The starting design is a helical minibinder of 77 residues, modelled against the putative N-acetyltransferase YsnE.

Target sequence: MKIQEEDPGTDDVHALLLEHLADMHSHSPPESTHALDMVALRNPDITFWSVRDEGVLQGCGALKQLDAESAEIKSMKTAPAHLRKGVAQLLLSHMLEVAKTRGLKYLLLETGTPEAFTPARQLYARHGFVECEPFADYKLDPYSVFMRCDVAAV

Starting binder sequence: MPKVSLDELAEMAAKLTGMDEVLDELLAFLENGLYDTEEDREKIARAAMSIIMFGSIETQRRLVESEKFREFMEKVQ

A model of the two together, with the target as the first chain:
């Protein structure tokens, strides 16, 4: 498996993200094939990575700079056919390394309270993330858990 | 009714901030059927993708719960 910085506007990344949206709703997944958002690529505060094995997309994740000391992990998604292959762990470990290189003090994220998010919460906890108050413009929400990692401690 | 044009919606979505406001306007376009061309549909799809990638869980939930958005996605192909 290889992690690489890339443009999230590719058809397979869009399909992965739309599959996630369909999983949040009990309807059939949308068949959108060409929803292209090239504008997201022009935000200098955002870095996007994919994990691929022989060109086949396994998962993705993004890092959004919040301020000089902090960034938020966004868009963490593993393709269902590739679960339990350590894709999310690879992405998270890579983003922690990037955070160290950038001199950040904190990584932050939002995850969910529903049972479907339990594996994600456990993964983050294993990597030094602890629950925290809502950050940036987030508000307290019964469906959200906010977590923070001290980059120097991991 | 939307408070912005489709071009303005697309520009708002591209900033990747204020996803709640982007969602409110997106839903206004969808609920009122205010899109005719393939270009209009592309602008709506791009705004929706920005919400999926960078919206909060609640903002994404509001999007996925929209019947008009689900109908839109089934027709985009």
């Amino acid at each position: 498996m290889k992690i690489q910085e890339e443009d999230p506007g590719t058809d397979d990344v869009h399909a992965l993200l739309l599959e996630h949206l369909a999983d949040m709703h009990s309807h059939s997944p949308p068949e959108s094939t060409h929803a292209l958002d090239m504008v997201a690529l022009r935000n200098p505060d955002i870095t996007f990575w994919s994990v691929r094995d022989e060109g086949v997309l396994q998962g993705c994740g993004a890092l959004k700079q919040l301020d000089a000391e902090s960034a938020e992990i966004k868009s963490m998604k593993t393709a269902p056919a590739h679960l339990r292959k350590g894709v999310a762990q690879l992405l998270l470990s890579h983003m922690l390394e990037v955070a160290k290189t950038r001199g950040l003090k904190y990584l932050l994220l939002e995850t969910g309270t529903p049972e479907a998010f339990t594996p994600a919460r456990q993964l983050y906890a294993r990597h030094g993330f602890v629950e925290c108050e809502p950050f940036a413009d987030y508000k307290l929400d019964p469906y959200s858990v906010f977590m923070r990692c001290d980059v120097a401690a991991v | 009714m939307p408070k912005v044009s489709l071009d303005e919606l697309a520009e708002m979505a591209a900033k990747l901030t204020g996803m709640d406001e982007v969602l409110d306007e997106l839903l206004a376009f969808l609920e009122n059927g205010l899109y005719d061309t393939e270009e209009d549909r592309e602008k709506i799809a791009r705004a929706a993708m920005s919400i999926i990638m960078f919206g909060s869980i609640e903002t994404q939930r509001r999007l996925v719960e929209s019947e008009k958005f689900r109908e839109f996605m089934e027709k985009v192909q």

Binder helix 3 lays M49, I52 and M53 against a largely hydrophobic surface that includes target L17, L18, L21 and F48, and ends with F54 beside target I46. Helix 4 sets I57 against target E110, T111 and F117, and V64 against target L21 and H25. At the edges, the binder's L16 meets target N43 and I46, and helix 5 reaches target H27 and P30.

All structures here are predicted, and every verdict on binding is computed from them rather than measured. Each trial makes substitutions in the reference, the best binder so far, and is compared with it.

M53 touches target P8, L17 and F48 and has a backbone hydrogen bond with target S75, while S56 rests against target Y138. Would the M53S and S56M variant bind more weakly than the reference, or more strongly? Far more weakly, the prediction says, so the reference stands. The binder can no longer be placed reliably on the target. Serine probably cannot fill methionine's hydrophobic niche, though crowding by M56 could also contribute.

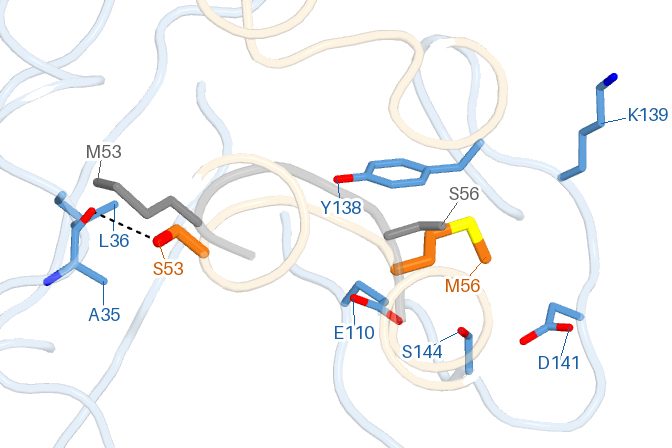
M53S and S56M near target L36, E110 and Y138, with old side chains gray, new ones orange and target residues blue. The close-ups each come from a single predicted structure, whose polar contacts are dashed; the text counts only contacts that most of the models share.

A14 in helix 1 has no stable contact, and F69 in helix 5 only grazes target L21. Should we expect A14G with F69V to leave binding intact, or change it? Predicted binding stays intact, and neither is adopted. G14 brushes target R42 and V69 loses touch, so these side chains seem to contribute little here.

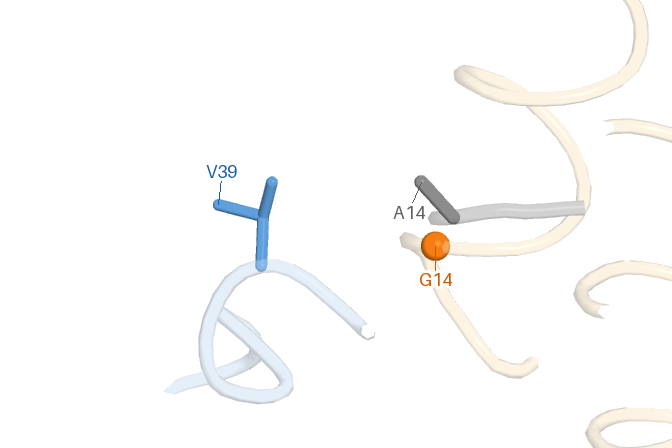
A14G beside target V39.

R70 in helix 5 lies against target H27. Could R70Y give the binder a tighter hold? No, the predicted hold stays similar, and the reference is unchanged. Tyrosine meets the same histidine, suggesting that this contact does not need a positive charge.

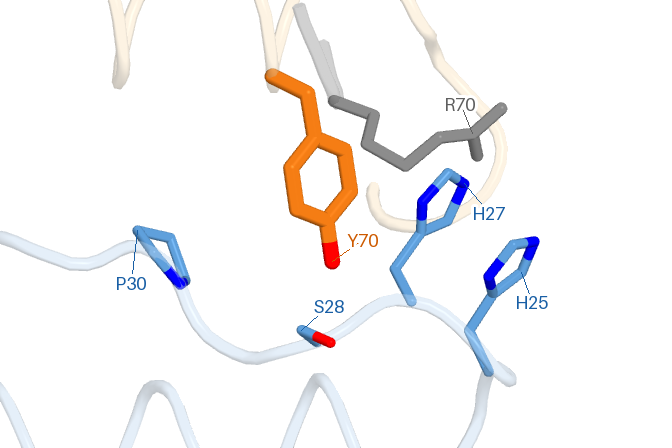
R70Y with target H25, H27, S28 and P30.

E58 in helix 4 sits near target D141, one negative charge beside another. Is E58V one to keep or toss? Either would do, since computed binding is essentially unaffected, and E58 stays. Valine touches target D141 without the repulsion, so that repulsion is probably mild, perhaps screened by water.

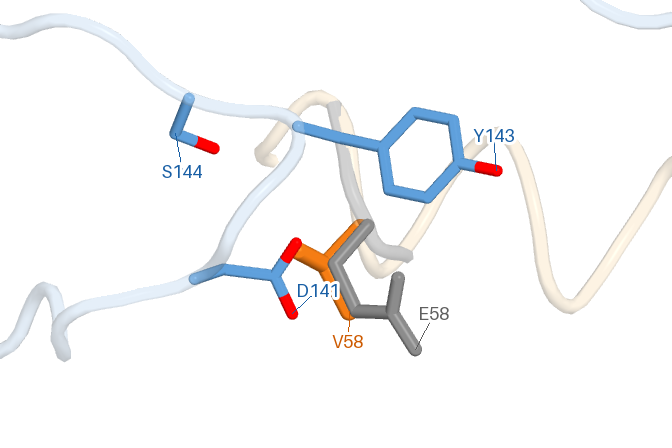
E58V with target D141, Y143 and S144.

I57 contacts target E110, T111 and F117, with a backbone hydrogen bond to the glutamate. Does I57F strengthen binding? No, predicted binding stays about the same, and it is set aside. The ring preserves those contacts and reaches target G112. The site apparently has room for more bulk without rewarding it.

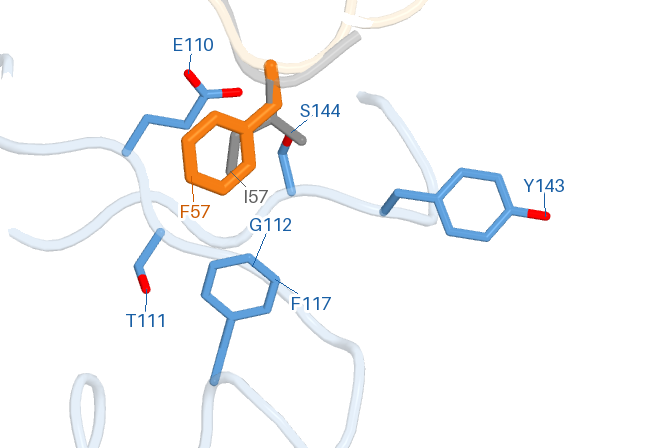
I57F among target E110, T111, G112 and F117.

Two turns along helix 4 from I57 and its contacts around target F117, V64 touches target L21 and H25. Would the I57L and V64A variant bind more weakly or more strongly? More strongly, by prediction, and it becomes the reference. L57 retains isoleucine's partners, A64 contacts only target L21, and binder L63 now meets that leucine too. Shedding two β-branched residues may steady the helix or let it settle closer, but their effects cannot be separated.

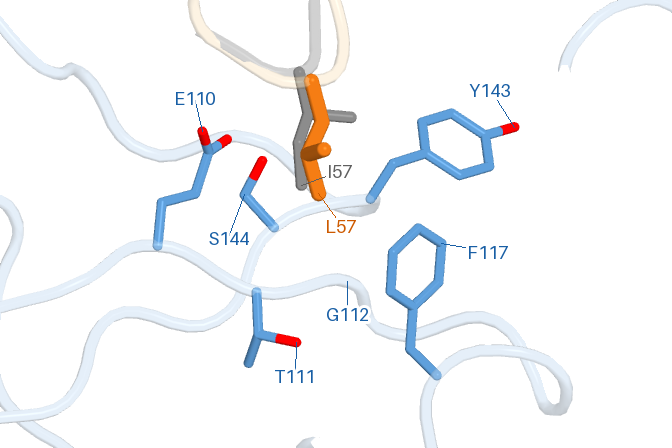
I57L among target E110, T111, G112 and F117.

F54 touches target L41, I46 and K74, and A64 rests on target L21. Should we expect F54Y with A64G to leave binding intact, or change it? Predicted binding changes for the worse, and both are dropped. Y54 loses target L41, G64 scarcely reaches the target, and binder Q60 leaves target M24. A hydroxyl may be unwelcome in this greasy patch, or glycine may loosen the helix.

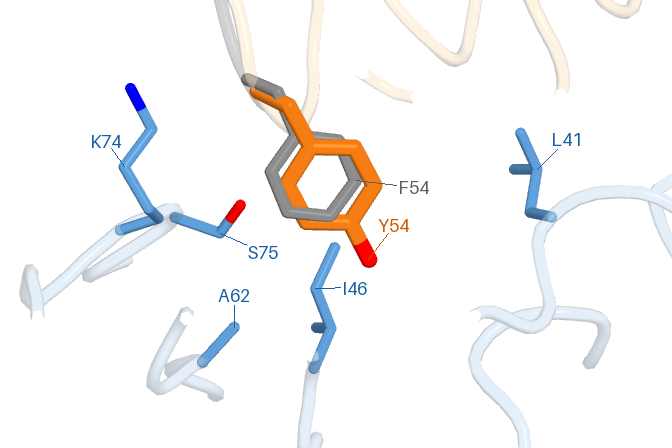
F54Y with target L41, I46, K74 and S75.

E58 still faces target D141, and A64 target L21. Could E58F with A64L tighten the hold? No, the predicted hold is looser, so the reference remains. F58 meets target D141 and L64 adds target H25, but binder M49 trades target L17 and L18 for L36. The added bulk at either position may shift how the binder sits.

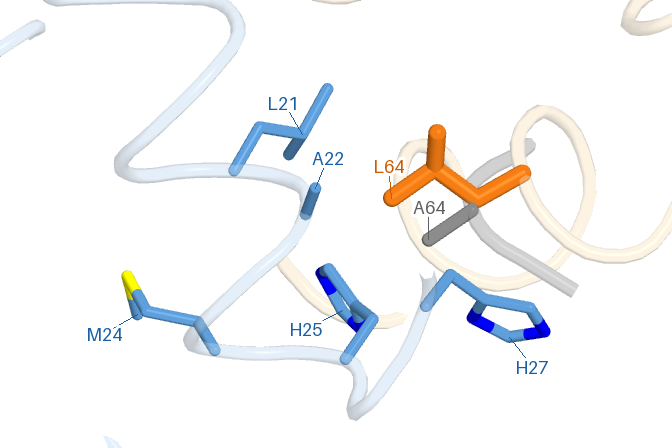
A64L with target L21, M24, H25 and H27.

M1 makes no lasting contact, L16 and F54 share target L41 and I46, and R70 now hydrogen-bonds to target H27. Are M1G, L16I, F54L and R70Y together worth keeping? Yes, computed binding improves, and all four enter the reference. G1 stays clear, I16 trades target L41 for contact with target K64, L54 holds the same partners, and Y70 lies against target H27. R70Y alone was neutral earlier, so a better fit around target I46 is plausible, though unproven.

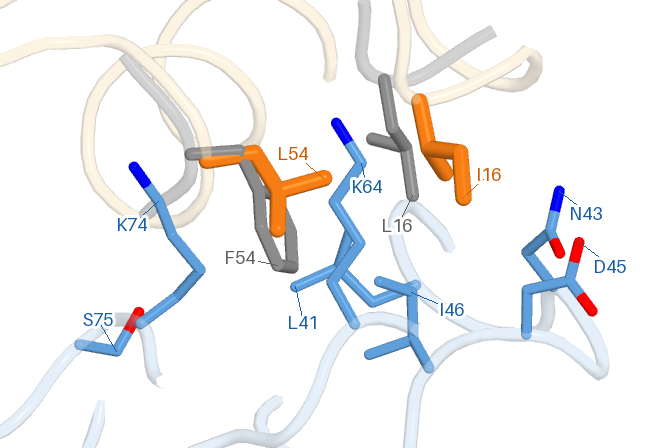
L16I and F54L around target L41, N43, I46, K64 and K74.

D40 in helix 3 has no regular partner on the target. Does D40A strengthen binding? No, predicted binding is about level, and the reference keeps D40. Alanine makes no contact either, so the charge here probably matters little.

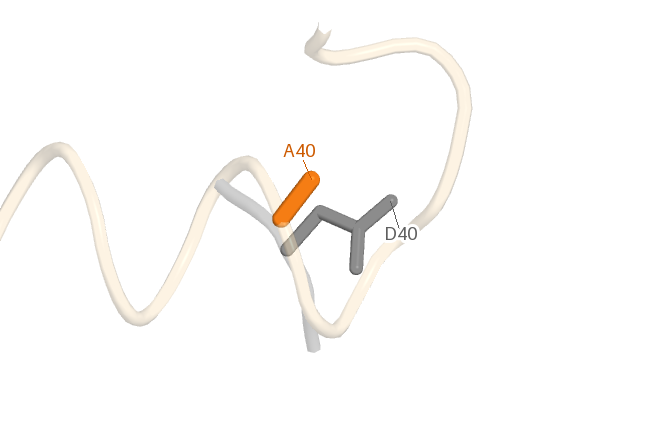
D40A, with no target residue close enough to draw.

V22 in helix 2 is off the interface, M49 touches target H14 and L17, E58 is near target D141, and Y70 meets target H27. Would a variant with V22T, M49F, E58S and Y70D bind more weakly or more strongly? Probably neither, as the predictions are roughly equal, and none is retained. T22 stays clear, F49 adds target M38, and S58 and D70 only skim their old partners. These positions look tolerant, unless gains and losses cancel.

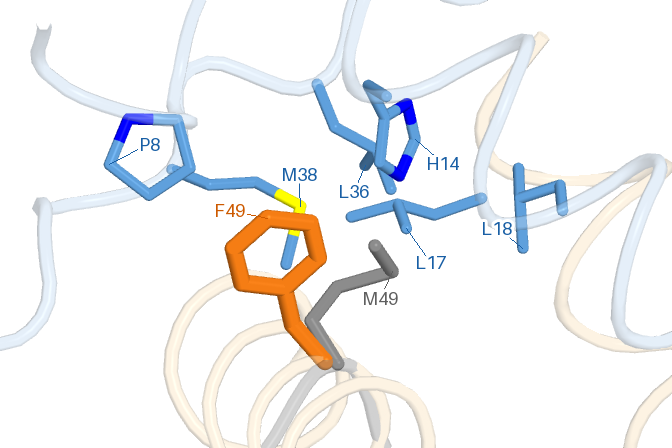
M49F with target H14, L17, L18, L36 and M38.

Neither D40 nor A48, both in helix 3, has a steady contact. Should we expect D40A with A48I to leave binding intact, or change it? Predicted binding changes for the better, and the pair joins the reference. A40 remains free, while I48 just reaches target L36. Binder M49 exchanges target L17 for V39, and L57 gains target M24. Because D40A alone was neutral, A48I is the likely cause, perhaps by extending the hydrophobic face of helix 3.

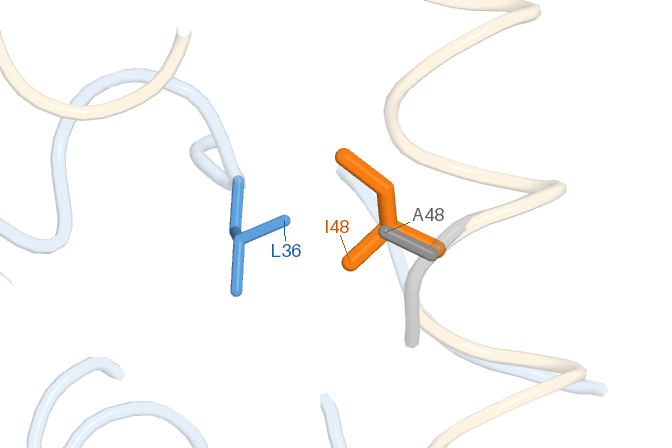
A48I beside target L36.

A45 lightly contacts target A35, L36 and V39, and L57 touches target M24, E110, T111 and F117. Y70 meets target P30 and hydrogen-bonds to the backbone of target S28, while E71 is free. Could A45T, L57I, Y70E and E71V give a tighter hold? No, the predicted hold is far looser, and all are discarded. T45 presses on target L36, which binder M49 loses. I57 lacks target M24 and F117, E70 shifts to target H27, and V71 touches nothing. Isoleucine reached target F117 in the starting design, so the substitutions may jointly disturb the fit.

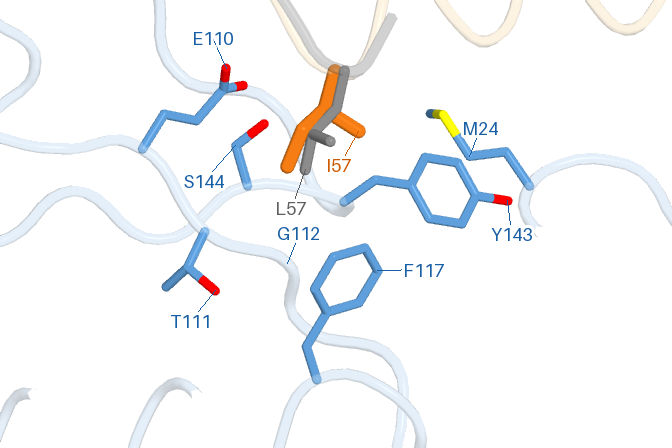
L57I with target M24, E110, T111 and F117.

E67 in helix 5 has no persistent contact. Should E67P be kept or tossed? It makes little difference to predicted binding, and E67 stays. Proline also remains off the target, and is probably tolerated because it sits near the start of the helix, where its missing backbone NH matters least.

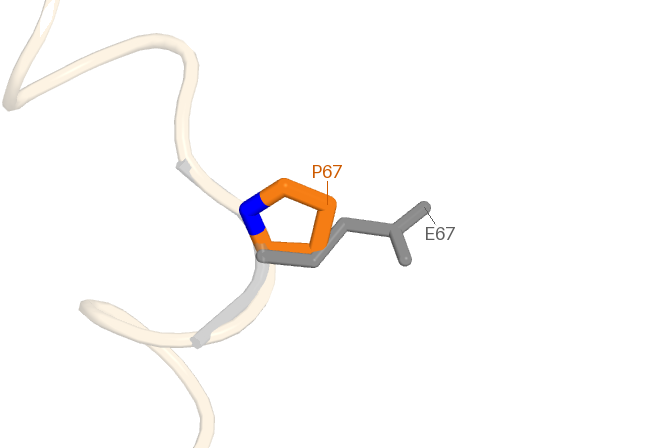
E67P, with no target residue near enough to show.

S50 in helix 3 grazes target L41. Does S50A strengthen binding? Yes, predicted binding strengthens, and this variant becomes the reference. A50 has no steady contact, so the contacts do not explain the gain. Alanine may stabilize the helix or spare a hydroxyl from sitting beside a leucine.

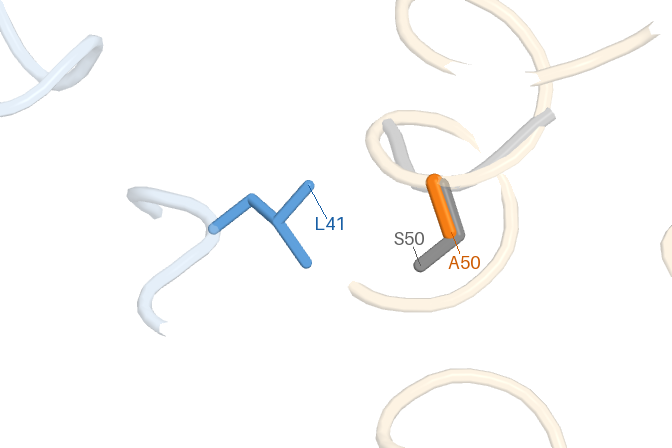
S50A beside target L41.

I16, in the loop after helix 1, touches target N43, I46 and K64 and has a backbone hydrogen bond with the lysine. Would the I16V variant bind more weakly or more strongly? The predictions are about equal, so I16 remains. Valine keeps the hydrogen bond and swaps its side-chain contact with target K64 for target L41. Any of the branched hydrophobic residues seems able to cover this patch.

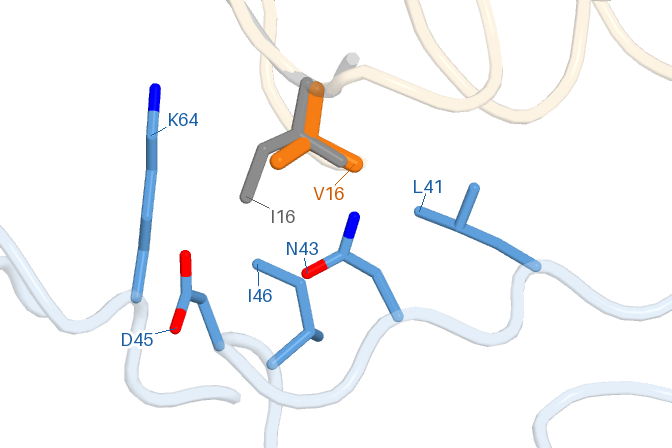
I16V with target L41, N43, I46 and K64.

A45 sits against target L36, and E58 remains close to target D141. Should we expect A45M with E58A to leave binding intact, or change it? Predicted binding worsens, and the reference holds. A58 only brushes target E110 and D141. M45 reaches target L18 as well as L36, while binder M49 moves from target L36 and V39 to L17 and L18. A similar shift accompanied A45T, and removing the charge at 58 was harmless with valine, so crowding at 45 is the likelier cause.

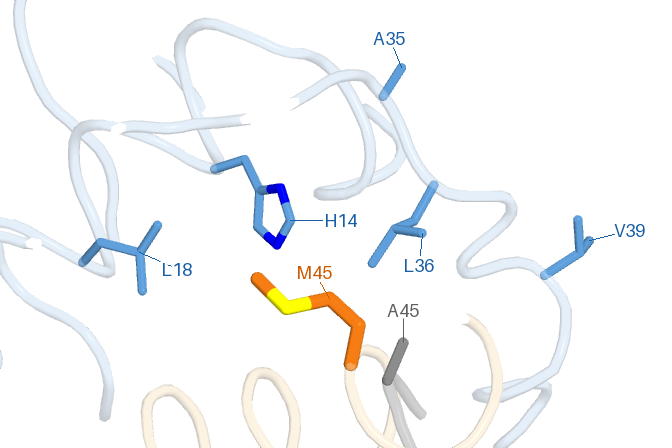
A45M with target L18, A35, L36 and V39.

L57 lies among target M24, E110, T111 and F117, and L63 touches target L21. Could L57N with L63F tighten the hold? No, the predicted hold is much looser, and both are rejected. N57 adds a hydrogen bond to target E110 but loses the other partners, while F63 still meets target L21. The new bond probably cannot repay the lost hydrophobic contact, although the larger ring at 63 may share the blame.

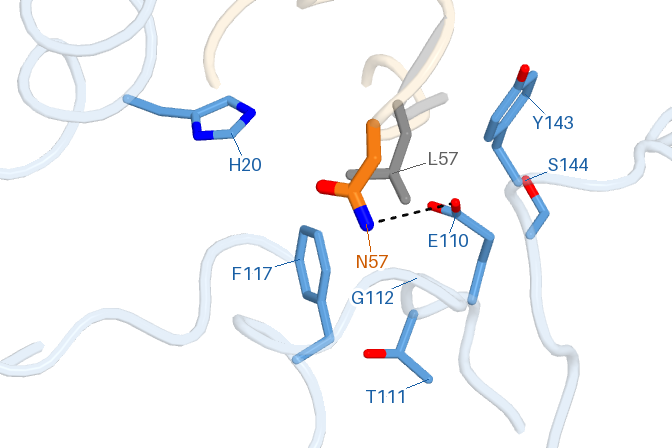
L57N with target E110, T111, G112 and F117.

L54 touches target L41 and I46, and A64 touches target L21 and H25. Do we keep or toss L54M with A64S? Computed binding is about the same either way, and the reference is retained. M54 gives up target L41 but reaches target K64 and K74, and S64 adds a hydrogen bond to target H25. The pair may be tolerated because 54 stays nonpolar and 64 stays small.

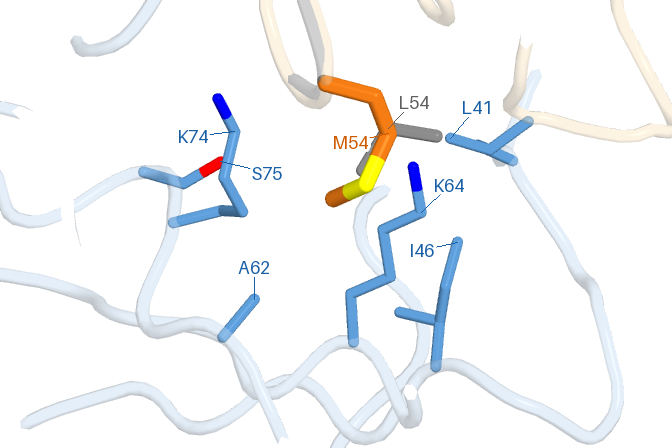
L54M with target L41, I46, K64 and K74.

The best design overall is the reference established by S50A. It carries M1G, L16I, D40A, A48I, S50A, F54L, I57L, V64A and R70Y, and is predicted to bind far better than the start, with a confidently modelled interface.

Final binder sequence: GPKVSLDELAEMAAKITGMDEVLDELLAFLENGLYDTEEAREKIARAIMAIIMLGSLETQRRLAESEKFYEFMEKVQ

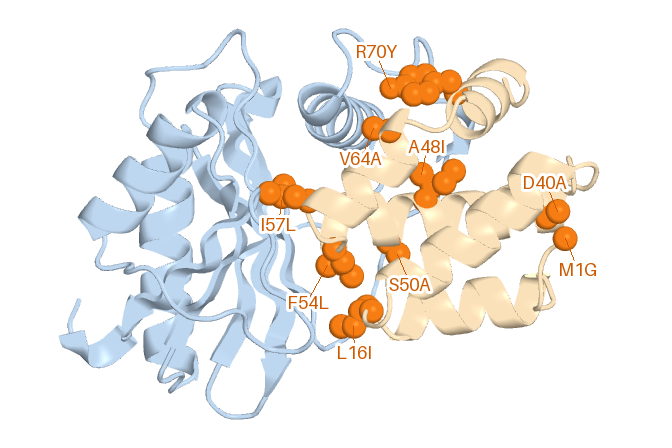
The whole final complex, with the target pale blue, the binder pale orange and side chains that differ from the start as orange spheres.

For this target, the predictions favor a broad hydrophobic face on binder helix 3. I48 and M49 cover target L36, I52 and M53 gather around target L17, and a nonpolar residue at 54 joins a branched one at 16 over target I46. On helix 4 they favor leucine at 57, reaching target M24 and F117, and alanine or serine at 64, beside target L21 and H25. Alanine suits 45 and 50. Helix 5 adds contacts with target P30 and A35, and backbone hydrogen bonds to target N43, K64, K74, S75 and E110 accompany the packing.

The predictions argue against small polar residues at 53 or 57, larger residues at 45, and glycine or leucine at 64, though each was tried only alongside other substitutions. Removing the charge at 58 brings no predicted gain, and single changes at the noncontacting positions 40 and 67 make little difference.